The target was a DUF5666 domain-containing protein from an unclassified Shewanella, possibly a single domain of it.

Target sequence: MKKLIKNTAIIITSSLIYLSSSAIAAEIEGVISSVDNQQQTIEIHNTKLLVDNRTRIENSRMNFSDLRPGMYVEVDYIYLNNKLVATEIDLDD

Starting antibody Fv, numbered sequentially along each chain: VH: EVQLVESGGGLVQPGGSLRLSCAASGYTFTDYFINWVRQAPGKGLEWVGWIYPLAAVSTYAADFKRRFTFSLDTSKSTAYLQMNSLRAEDTAVYYCAKEPDPDSPFGSYLDVWGQGTLVTVSS VL: DIQLTQSPSSLSASVGDRVTITCSASQDVRNALNWYQQKPGKAPKVLIYFADTLESGVPSRFSGSGSGTDFTLTISSLQPEDFATYYCQQSFSFPPTFGQGTKVEIK

Predicted complex (target, then binder):
């Protein structure tokens, strides 16, 4: 399947891709360490993720302006032209 | 030249189904989001959803998520919109539209649109 | 969802007039506000993205301004080919939403 964590080149399968990898689509879970208001990014485990109109947050109940450092989140994202774009963010209390 | 061409529109009875196609050319199909937007006659624009072909990930506006399904044939550079349980209020011109390169920190806009295909849901 | 309200809903103007269309968002959308032109029987065409950036090939008489909740599309000298309906669209928050449109008619 396609569950990869970009900050660590971790291969879930028995294939060879420990040497270098990029996730086309993946999931990351953790505490938001920072929020960049100008760039519209959140940071989890030193991974910056863009949050915009492509990103459904809490089943459309929140937007980027509601995200704060310290929140524990599960983020689905895609790799798009050298950027990571969040597609779904769920708060995990 | 980047082009998107919709097809598959037509007349269908309420409760029926219809599959629309969006054929892309002139760019690398898998690299860009495809959005679907509809416009009822004499009305404004309504976002239906997007699909990202490379990852086959898609999202729908809440009103459509149970009746509309996106799919792909990447060998034909084509996206599909399957519409089921159609209602009179689904009568609209359906557009597919492409997002540009994601150089923006604030999401994206729709830089190339197809010409649209008309779906009429009527008895 | 973020509502976008355009004003006016329609207007008539003469060739050469300065035309101003506004778009008010129900919530802060930063600069993530785009403008589209749609002529009768045609698909929309992007004019301005991210509030004030002119799309390539769009005449310089079109300009955009604003941030936050209040945005303006300006046509500095209206031309006959500018007869169209104009839509704003926010790209800050899911789901993307459109204004109801402003129809511009040439006298």
């Amino acid at each position: 399947m396609k569950k990869l964590i970009k900050n660590t080149a971790i291969i879930i399968t028995s294939s060879l891709i420990y040497l270098s990898s990029s996730a086309i689509a993946a999931e990351i879970e953790g505490v938001i360490s920072s929020v960049d208001n100008q760039q519209q990014t959140i940071e989890i485990h030193n991974t910056k993720l863009l949050v915009d109109n492509r990103t459904r947050i809490e089943n459309s109940r929140m937007n980027f302006s509601d995200l704060r450092p310290g929140m524990y989140v599960e983020v689905d994202y895609i790799y798009l032209n050298n950027k990571l774009v969040a597609t779904e963010i769920d708060l995990d209390d | 030249e980047v082009q998107l061409v919709e097809s598959g529109g037509g007349l269908v009875q309420p409760g029926g189904s219809l599959r629309l196609s969006c054929a892309a050319s002139g760019y690398t199909f898998t690299d860009y989001f495809i959005n679907w937007v509809r416009q009822a006659p004499g009305k404004g624009l309504e976002w239906v959803g997007w699909i990202y072909p490379l990852a086959a990930v898609s999202t729908y506006a809440a009103d459509f998520k149970r009746r509309f399904t996106f799919s792909l044939d990447t060998s034909k550079s084509t996206a599909y919109l399957q519409m089921n349980s159609l209602r009179a209020e689904d009568t609209a011109v359906y557009y597919c539209a492409k997002e540009p390169d994601p150089d923006s920190p604030f999401g994206s806009y729709l830089d190339v649109w197809g010409q649209g295909t008309l779906v009429t849901v009527s008895s | 969802d973020i509502q976008l309200t355009q004003s006016p809903s329609s207007l008539s103007a003469s060739v050469g007039d300065r035309v101003t269309i506004t778009c008010s968002a129900s919530q802060d959308v930063r600069n993530a506000l785009n403008w589209y032109q749609q002529k009768p029987g045609k698909a929309p065409k992007v004019l301005i993205y991210f509030a004030d950036t002119l799309e390539s090939g769009v005449p310089s008489r079109f300009s955009g301004s604003g941030s936050g909740t209040d945005f303006t599309l300006t046509i500095s000298s209206l031309q006959p080919e500018d007869f169209a309906t104009y839509y704003c669209q926010q790209s800050f928050s899911f789901p993307p939403t459109f204004g109801q449109g402003t129809k511009v008619e040439i006298k």

Nothing was tested at the bench: all structures and effects on binding were computed predictions.

## Variant 1

Heavy W50V/D103Y ranked far worse than the starting design and could not be placed reliably. Heavy Trp50, in CDR-H2, had rested against target Arg54 and Thr87, while heavy Asp103 only grazed Asn81 and Lys83. Valine probably offered too little surface, though the bulky tyrosine might also have interfered.

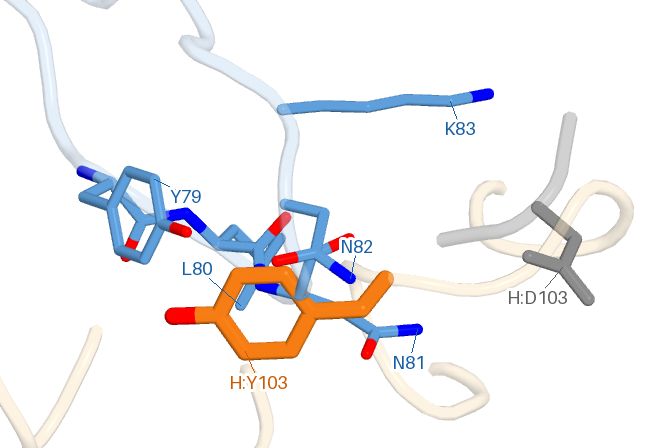
Heavy D103Y on the earlier pose near target Asn81 and Lys83, with the old side chain gray, the new orange and the target blue. The close-ups each come from a single predicted structure, whose polar contacts are dashed; a bond that most other predictions lack is treated as absent in the text.

## Variant 2

Light R30G/F92L also ranked far worse, with no dependable pose. Light Arg30 had hydrogen-bonded to target Asn37, and light Phe92, in CDR-L3, had lain against Gln40 and Phe64. Removing a polar side chain and an aromatic ring together plausibly weakened both attachments.

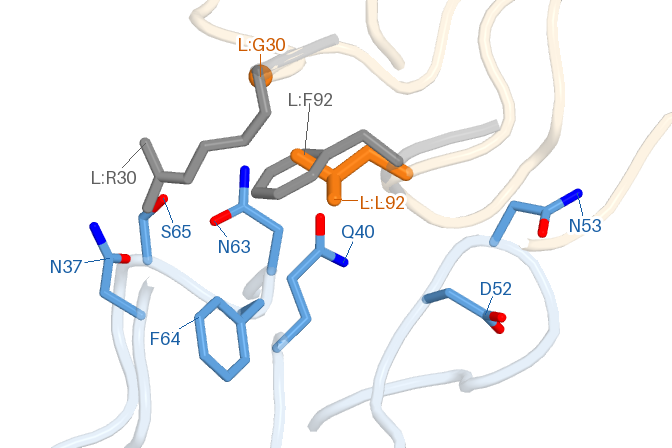
Light R30G/F92L on the earlier pose, near target Asn37, Gln40 and Phe64.

## Variant 3

With heavy P105M and light R30L, the ranking was far worse and the placement uncertain. Heavy Pro105 had touched target Gln39 and perhaps stiffened CDR-H3. Methionine lacked that rigidity, and leucine could not reproduce the hydrogen bond from light Arg30 to target Asn37.

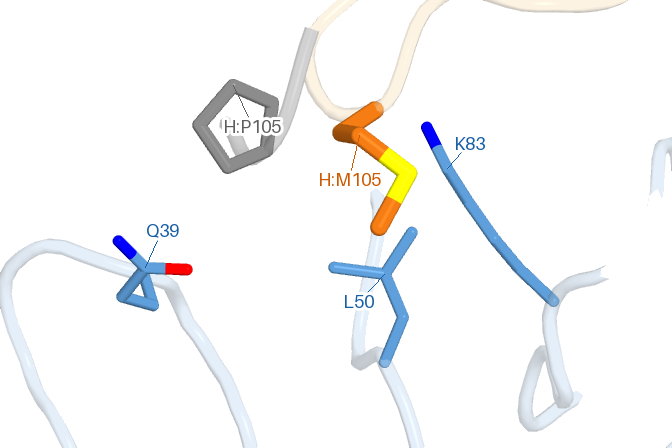
Heavy P105M near target Gln39 and Lys83.

## Variant 4

Heavy F33D with light F92W ranked far worse, yielding no trustworthy complex. Heavy Phe33, in CDR-H1, had covered target Arg54, Ile78 and Leu80, a largely hydrophobic patch that probably disfavored aspartate. Light Trp92 might also have been too large beside target Gln40 and Phe64.

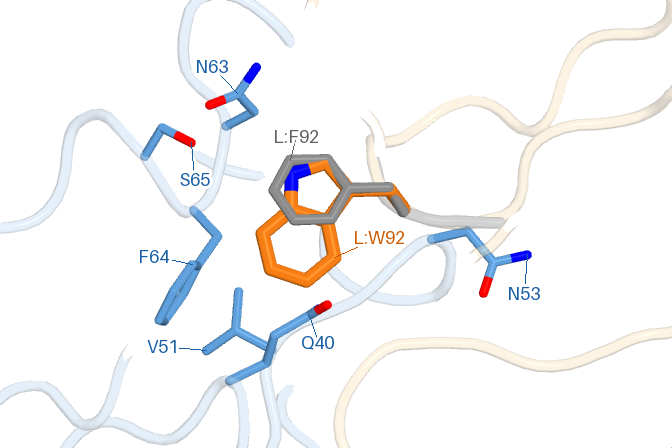
Light F92W on the earlier pose, near target Gln40 and Phe64.

## Variant 5

Heavy D31S with light S93A ranked better and became the working design. Before and after, heavy position 31 only brushed target Leu80, and light position 93 skimmed Asp52, Asn53 and Asn63. Heavy Leu54 shifted from target Ile24 to Ala23, but the contacts did not explain the gain.

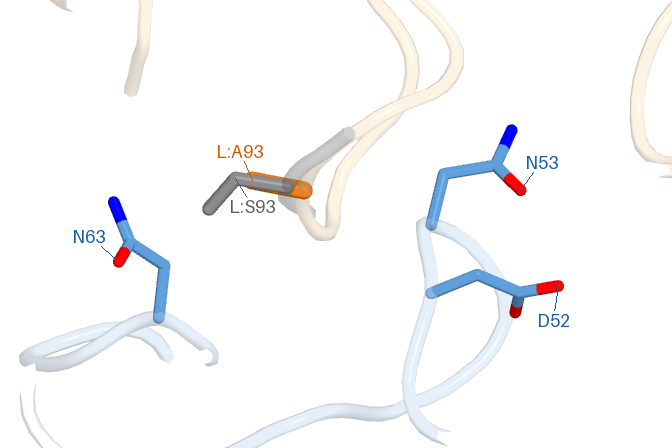
Light S93A beside target Asp52, Asn53 and Asn63.

## Variant 6

Heavy D103N/P105Y with light S91D/F92E ranked far worse. The pose shifted, and although heavy Asn103 hydrogen-bonded to the backbone of target Asn81, heavy Tyr105 found no stable partner. Light Asp91 kept a backbone hydrogen bond to target Asn53, but light Glu92 lost the phenylalanine's contacts with Gln40, Asn63 and Phe64. Paired acids probably suited this mostly uncharged surface poorly.

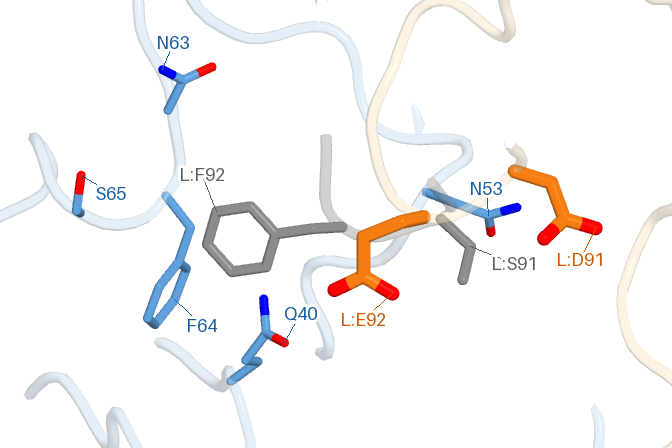
Light S91D/F92E near target Gln40, Asn53 and Phe64.

## Variant 7

A far worse ranking followed heavy P102S/S108G with light R30N/A93S. Heavy Pro102 had fitted against target Leu80 and Asn81, where serine made little contact, and heavy Gly108 gave up a hydrogen bond to Asn53. Light Asn30 lost the arginine's hold on target Asn37 and Phe64, while light position 93 stayed marginal. The losses probably added up.

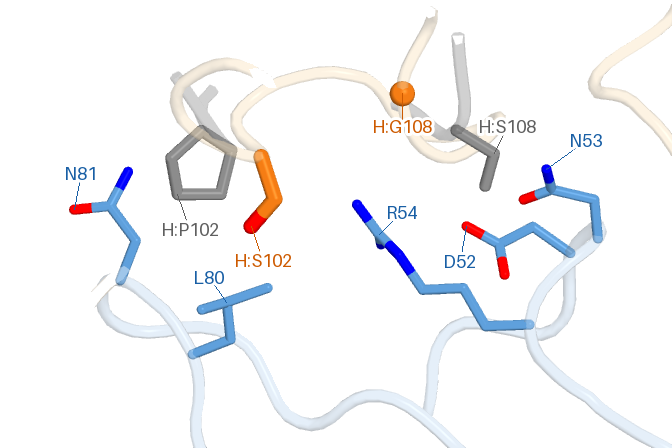
Heavy P102S/S108G near target Asn53, Leu80 and Asn81.

## Variant 8

Heavy Y52H/G107D ranked far worse, leaving the pose unresolved. Heavy Tyr52 had leaned on target Ile78 and Leu80 and hydrogen-bonded to the Tyr79 backbone, a reach histidine might not match. Heavy Gly107 had sat near target Asp52, which could have repelled an added aspartate.

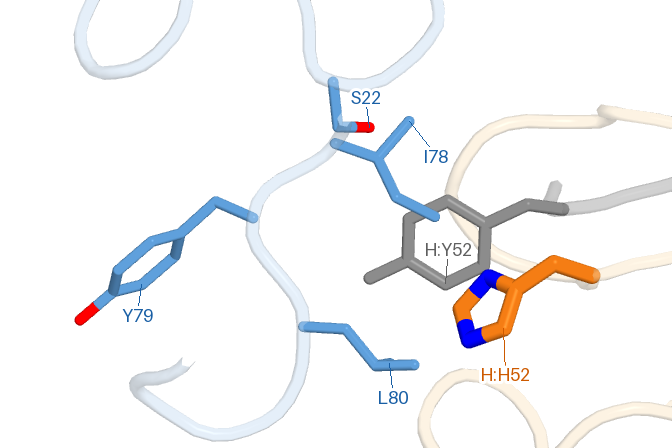
Heavy Y52H beside target Ile78, Tyr79 and Leu80.

## Variant 9

Heavy F33E with light A93S ranked far worse and gave no credible placement. Light Ser93 merely restored a starting residue, so suspicion fell on the glutamate. Again, an acid near target Arg54 seemed a poor substitute for a ring that also covered Ile78 and Leu80.

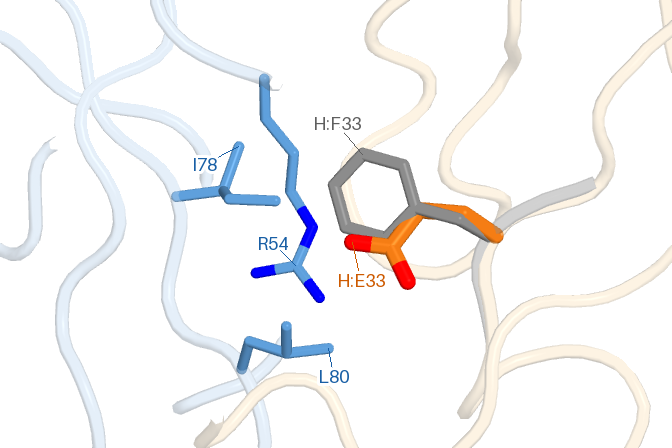
Heavy F33E on the earlier pose, near target Arg54, Ile78 and Leu80.

## Variant 10

Heavy L54G with light N31K ranked better, and both mutations entered the working design. Heavy Gly54 surrendered the leucine's contact with target Ala23, while neighboring heavy Ala55 settled against Ile24. Light position 31 had no lasting contact either way, but light Ala93 met target Asn63, and light Arg30 traded its hydrogen bond to the Asn37 backbone for one to Ser65. Subtle loop adjustments might have helped.

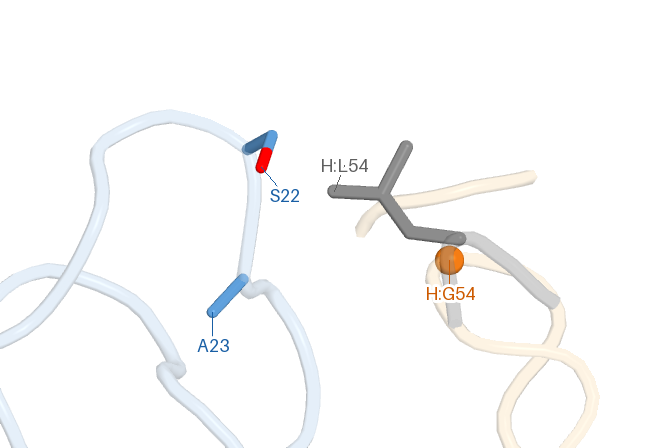
Heavy L54G near target Ser22 and Ala23.

## Variant 11

For heavy W50Y with light V29I, the ranking was far worse and no reliable pose emerged. Heavy Trp50 had spanned target Arg54 and Thr87, whereas light Val29 had no persistent target contact. Either the smaller ring or an indirect disturbance of CDR-L1 could have been responsible.

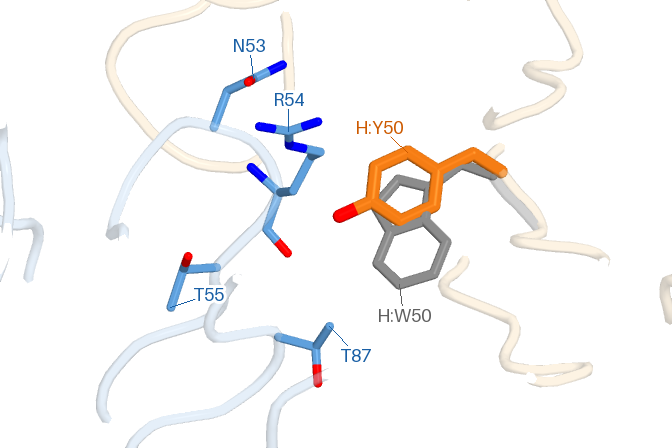
Heavy W50Y on the earlier pose, near target Arg54 and Thr87.

## Variant 12

Heavy G54R with light V29I ranked far worse, again without a convincing complex. Heavy Gly54 had only grazed target Ile24, and a long, charged side chain might have fitted badly there. The recurrence of light V29I also raised the possibility that isoleucine distorted its loop.

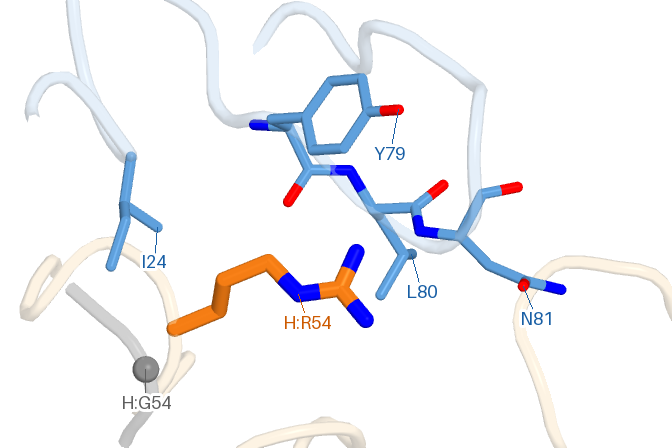
Heavy G54R on the earlier pose, near target Ile24 and Leu80.

## Variant 13

Heavy W50Y/P100N/S104E with light R30N ranked better, and all were carried forward. Heavy Tyr50 stayed against target Arg54 and hydrogen-bonded to its backbone, while heavy Val57 took over the Thr87 contact. Heavy Glu104 gained a backbone hydrogen bond to target Lys83; heavy position 100 remained unengaged. Light Asn30 bonded to the backbone of target Asn37, replacing the arginine's link to Ser65.

Light Phe92 switched its backbone hydrogen bond from target Asn53 to Gln40, which heavy Phe106 left. No single mutation could be credited, but heavy W50Y and light R30N were evidently tolerated in this combination, adding to the suspicion around light V29I.

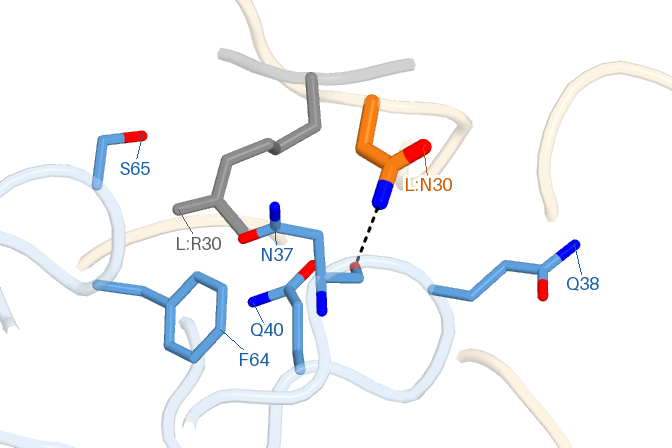
Light R30N near target Asn37 and Ser65.

## Variant 14

Heavy I34M with light E55Q ranked about the same and was not kept. Neither position engaged the target, yet the pose moved. Heavy Asp101 gained a salt bridge to target Arg54 and contact with Leu80, while heavy Pro102 left Leu80 and Asn81 and heavy Tyr52 lost its bond to Tyr79. These exchanges apparently balanced.

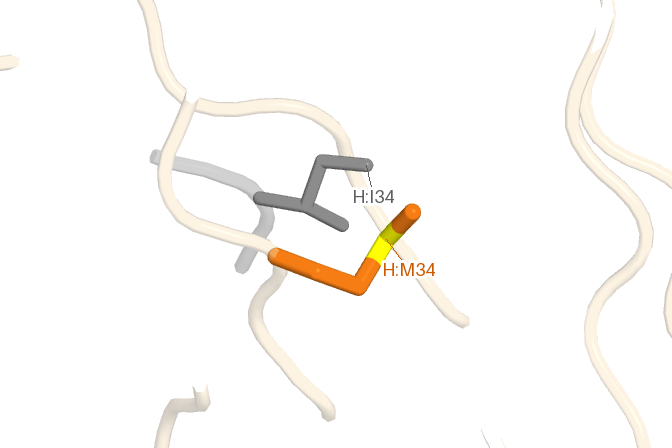
Heavy I34M, with no target residue close enough to draw.

## Variant 15

Heavy Y52Q/V57Y/P102K with light P96R ranked far worse and could not be positioned with confidence. Heavy Tyr52 and Pro102 had shared target Leu80, heavy Val57 had touched Thr87, and light Pro96 had met Asn53. Losing a ring while adding bulk and charge probably disrupted these close fits.

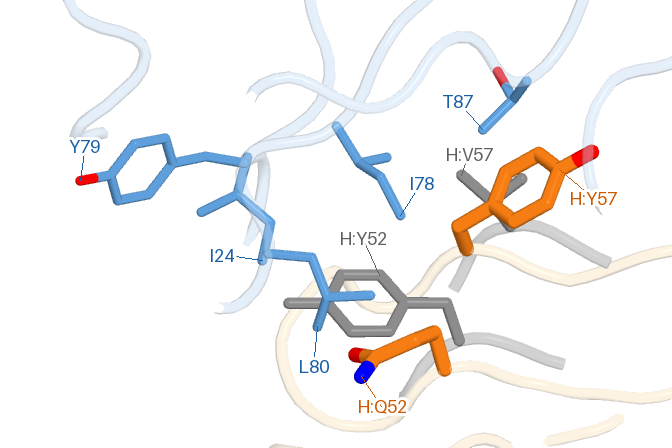
Heavy Y52Q/V57Y near target Ile78, Leu80 and Thr87.

## Variant 16

Heavy Y50W/G54A/P102S with light A93S ranked worse. Heavy Trp50 regained target Thr87 but lacked the tyrosine's bond to the Arg54 backbone, and heavy Ala54 reached Ile24. Heavy Ser102 lost the proline's contacts with target Leu80 and Asn81, and light Ser93 loosened from Asn63. A new salt bridge from heavy Asp101 to target Arg54 apparently did not compensate.

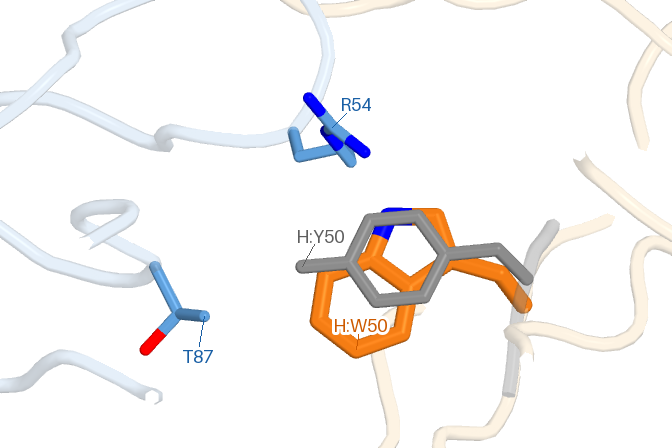
Heavy Y50W beside target Arg54 and Thr87.

## Variant 17

The ranking was far worse for heavy D103S/S108K with light S91V/F92Y, whose pose was uncertain. Heavy Asp103 had hydrogen-bonded to target Asn81, and heavy Ser108 had lain near Asp52, Asn53 and Arg54. Light Ser91 had fitted against target Asn53, and light Phe92 against Gln40 and Phe64. Larger side chains might have crowded this region.

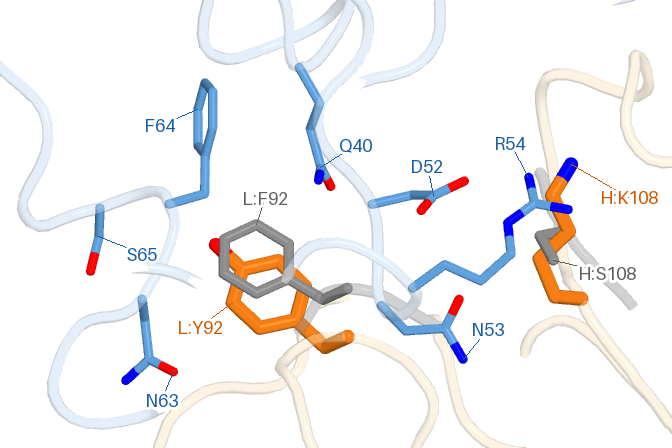
Heavy S108K and light F92Y near target Gln40, Asn53 and Phe64.

## Variant 18

Heavy E99D/D103G/F106M with light F94Y ranked far worse and produced no reliable complex. Shortening heavy Glu99 might have broken its salt bridge to target Arg54. The other mutations altered heavy Asp103's bond to target Asn81, heavy Phe106's contact with Gln39, and light Phe94's fit against Asn53, Thr55 and Arg56, so the cause remained ambiguous.

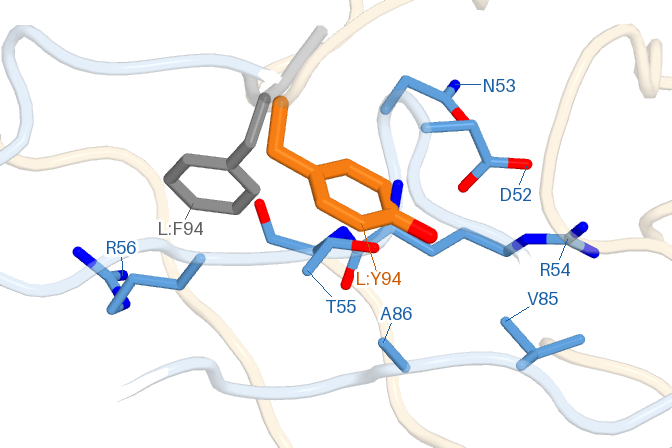
Light F94Y on the earlier pose, near target Asn53, Thr55 and Arg56.

## What the predictions favored

Variant 13 was the best overall, ranking far better than the start with a confidently predicted interface. It carried heavy D31S/W50Y/L54G/P100N/S104E and light R30N/N31K/S93A.

Final sequence: VH: EVQLVESGGGLVQPGGSLRLSCAASGYTFTSYFINWVRQAPGKGLEWVGYIYPGAAVSTYAADFKRRFTFSLDTSKSTAYLQMNSLRAEDTAVYYCAKENDPDEPFGSYLDVWGQGTLVTVSS VL: DIQLTQSPSSLSASVGDRVTITCSASQDVNKALNWYQQKPGKAPKVLIYFADTLESGVPSRFSGSGSGTDFTLTISSLQPEDFATYYCQQSFAFPPTFGQGTKVEIK

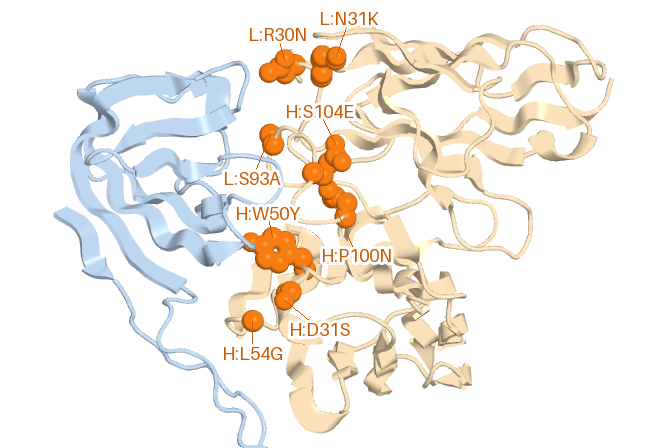
The final complex, with the target pale blue, the binder pale orange and the mutated side chains as orange spheres.

The predictions favored surrounding target Arg54 with aromatics at heavy 33 and 50 and a glutamate at heavy 99. Target Ile78 and Leu80 suited the rings of heavy Phe33 and Tyr52, with heavy Pro102 against Leu80 and Asn81. On the light chain, small Ser91 and Pro96 fitted target Asn53, Phe92 covered Gln40 and Phe64, and Phe94 lay along Asn53, Thr55 and Arg56.

At the edges, the favored design had small residues at heavy 54 and light 93, and hydrogen bonds from light Asn30 to target Asn37 and from heavy CDR-H3 to Asn81 and Lys83. Because mutations always came in groups, the cautions remained inferences: the predictions favored avoiding acids at heavy 33, isoleucine at light 29, and replacement of heavy Tyr52, heavy Pro102 or light Phe92.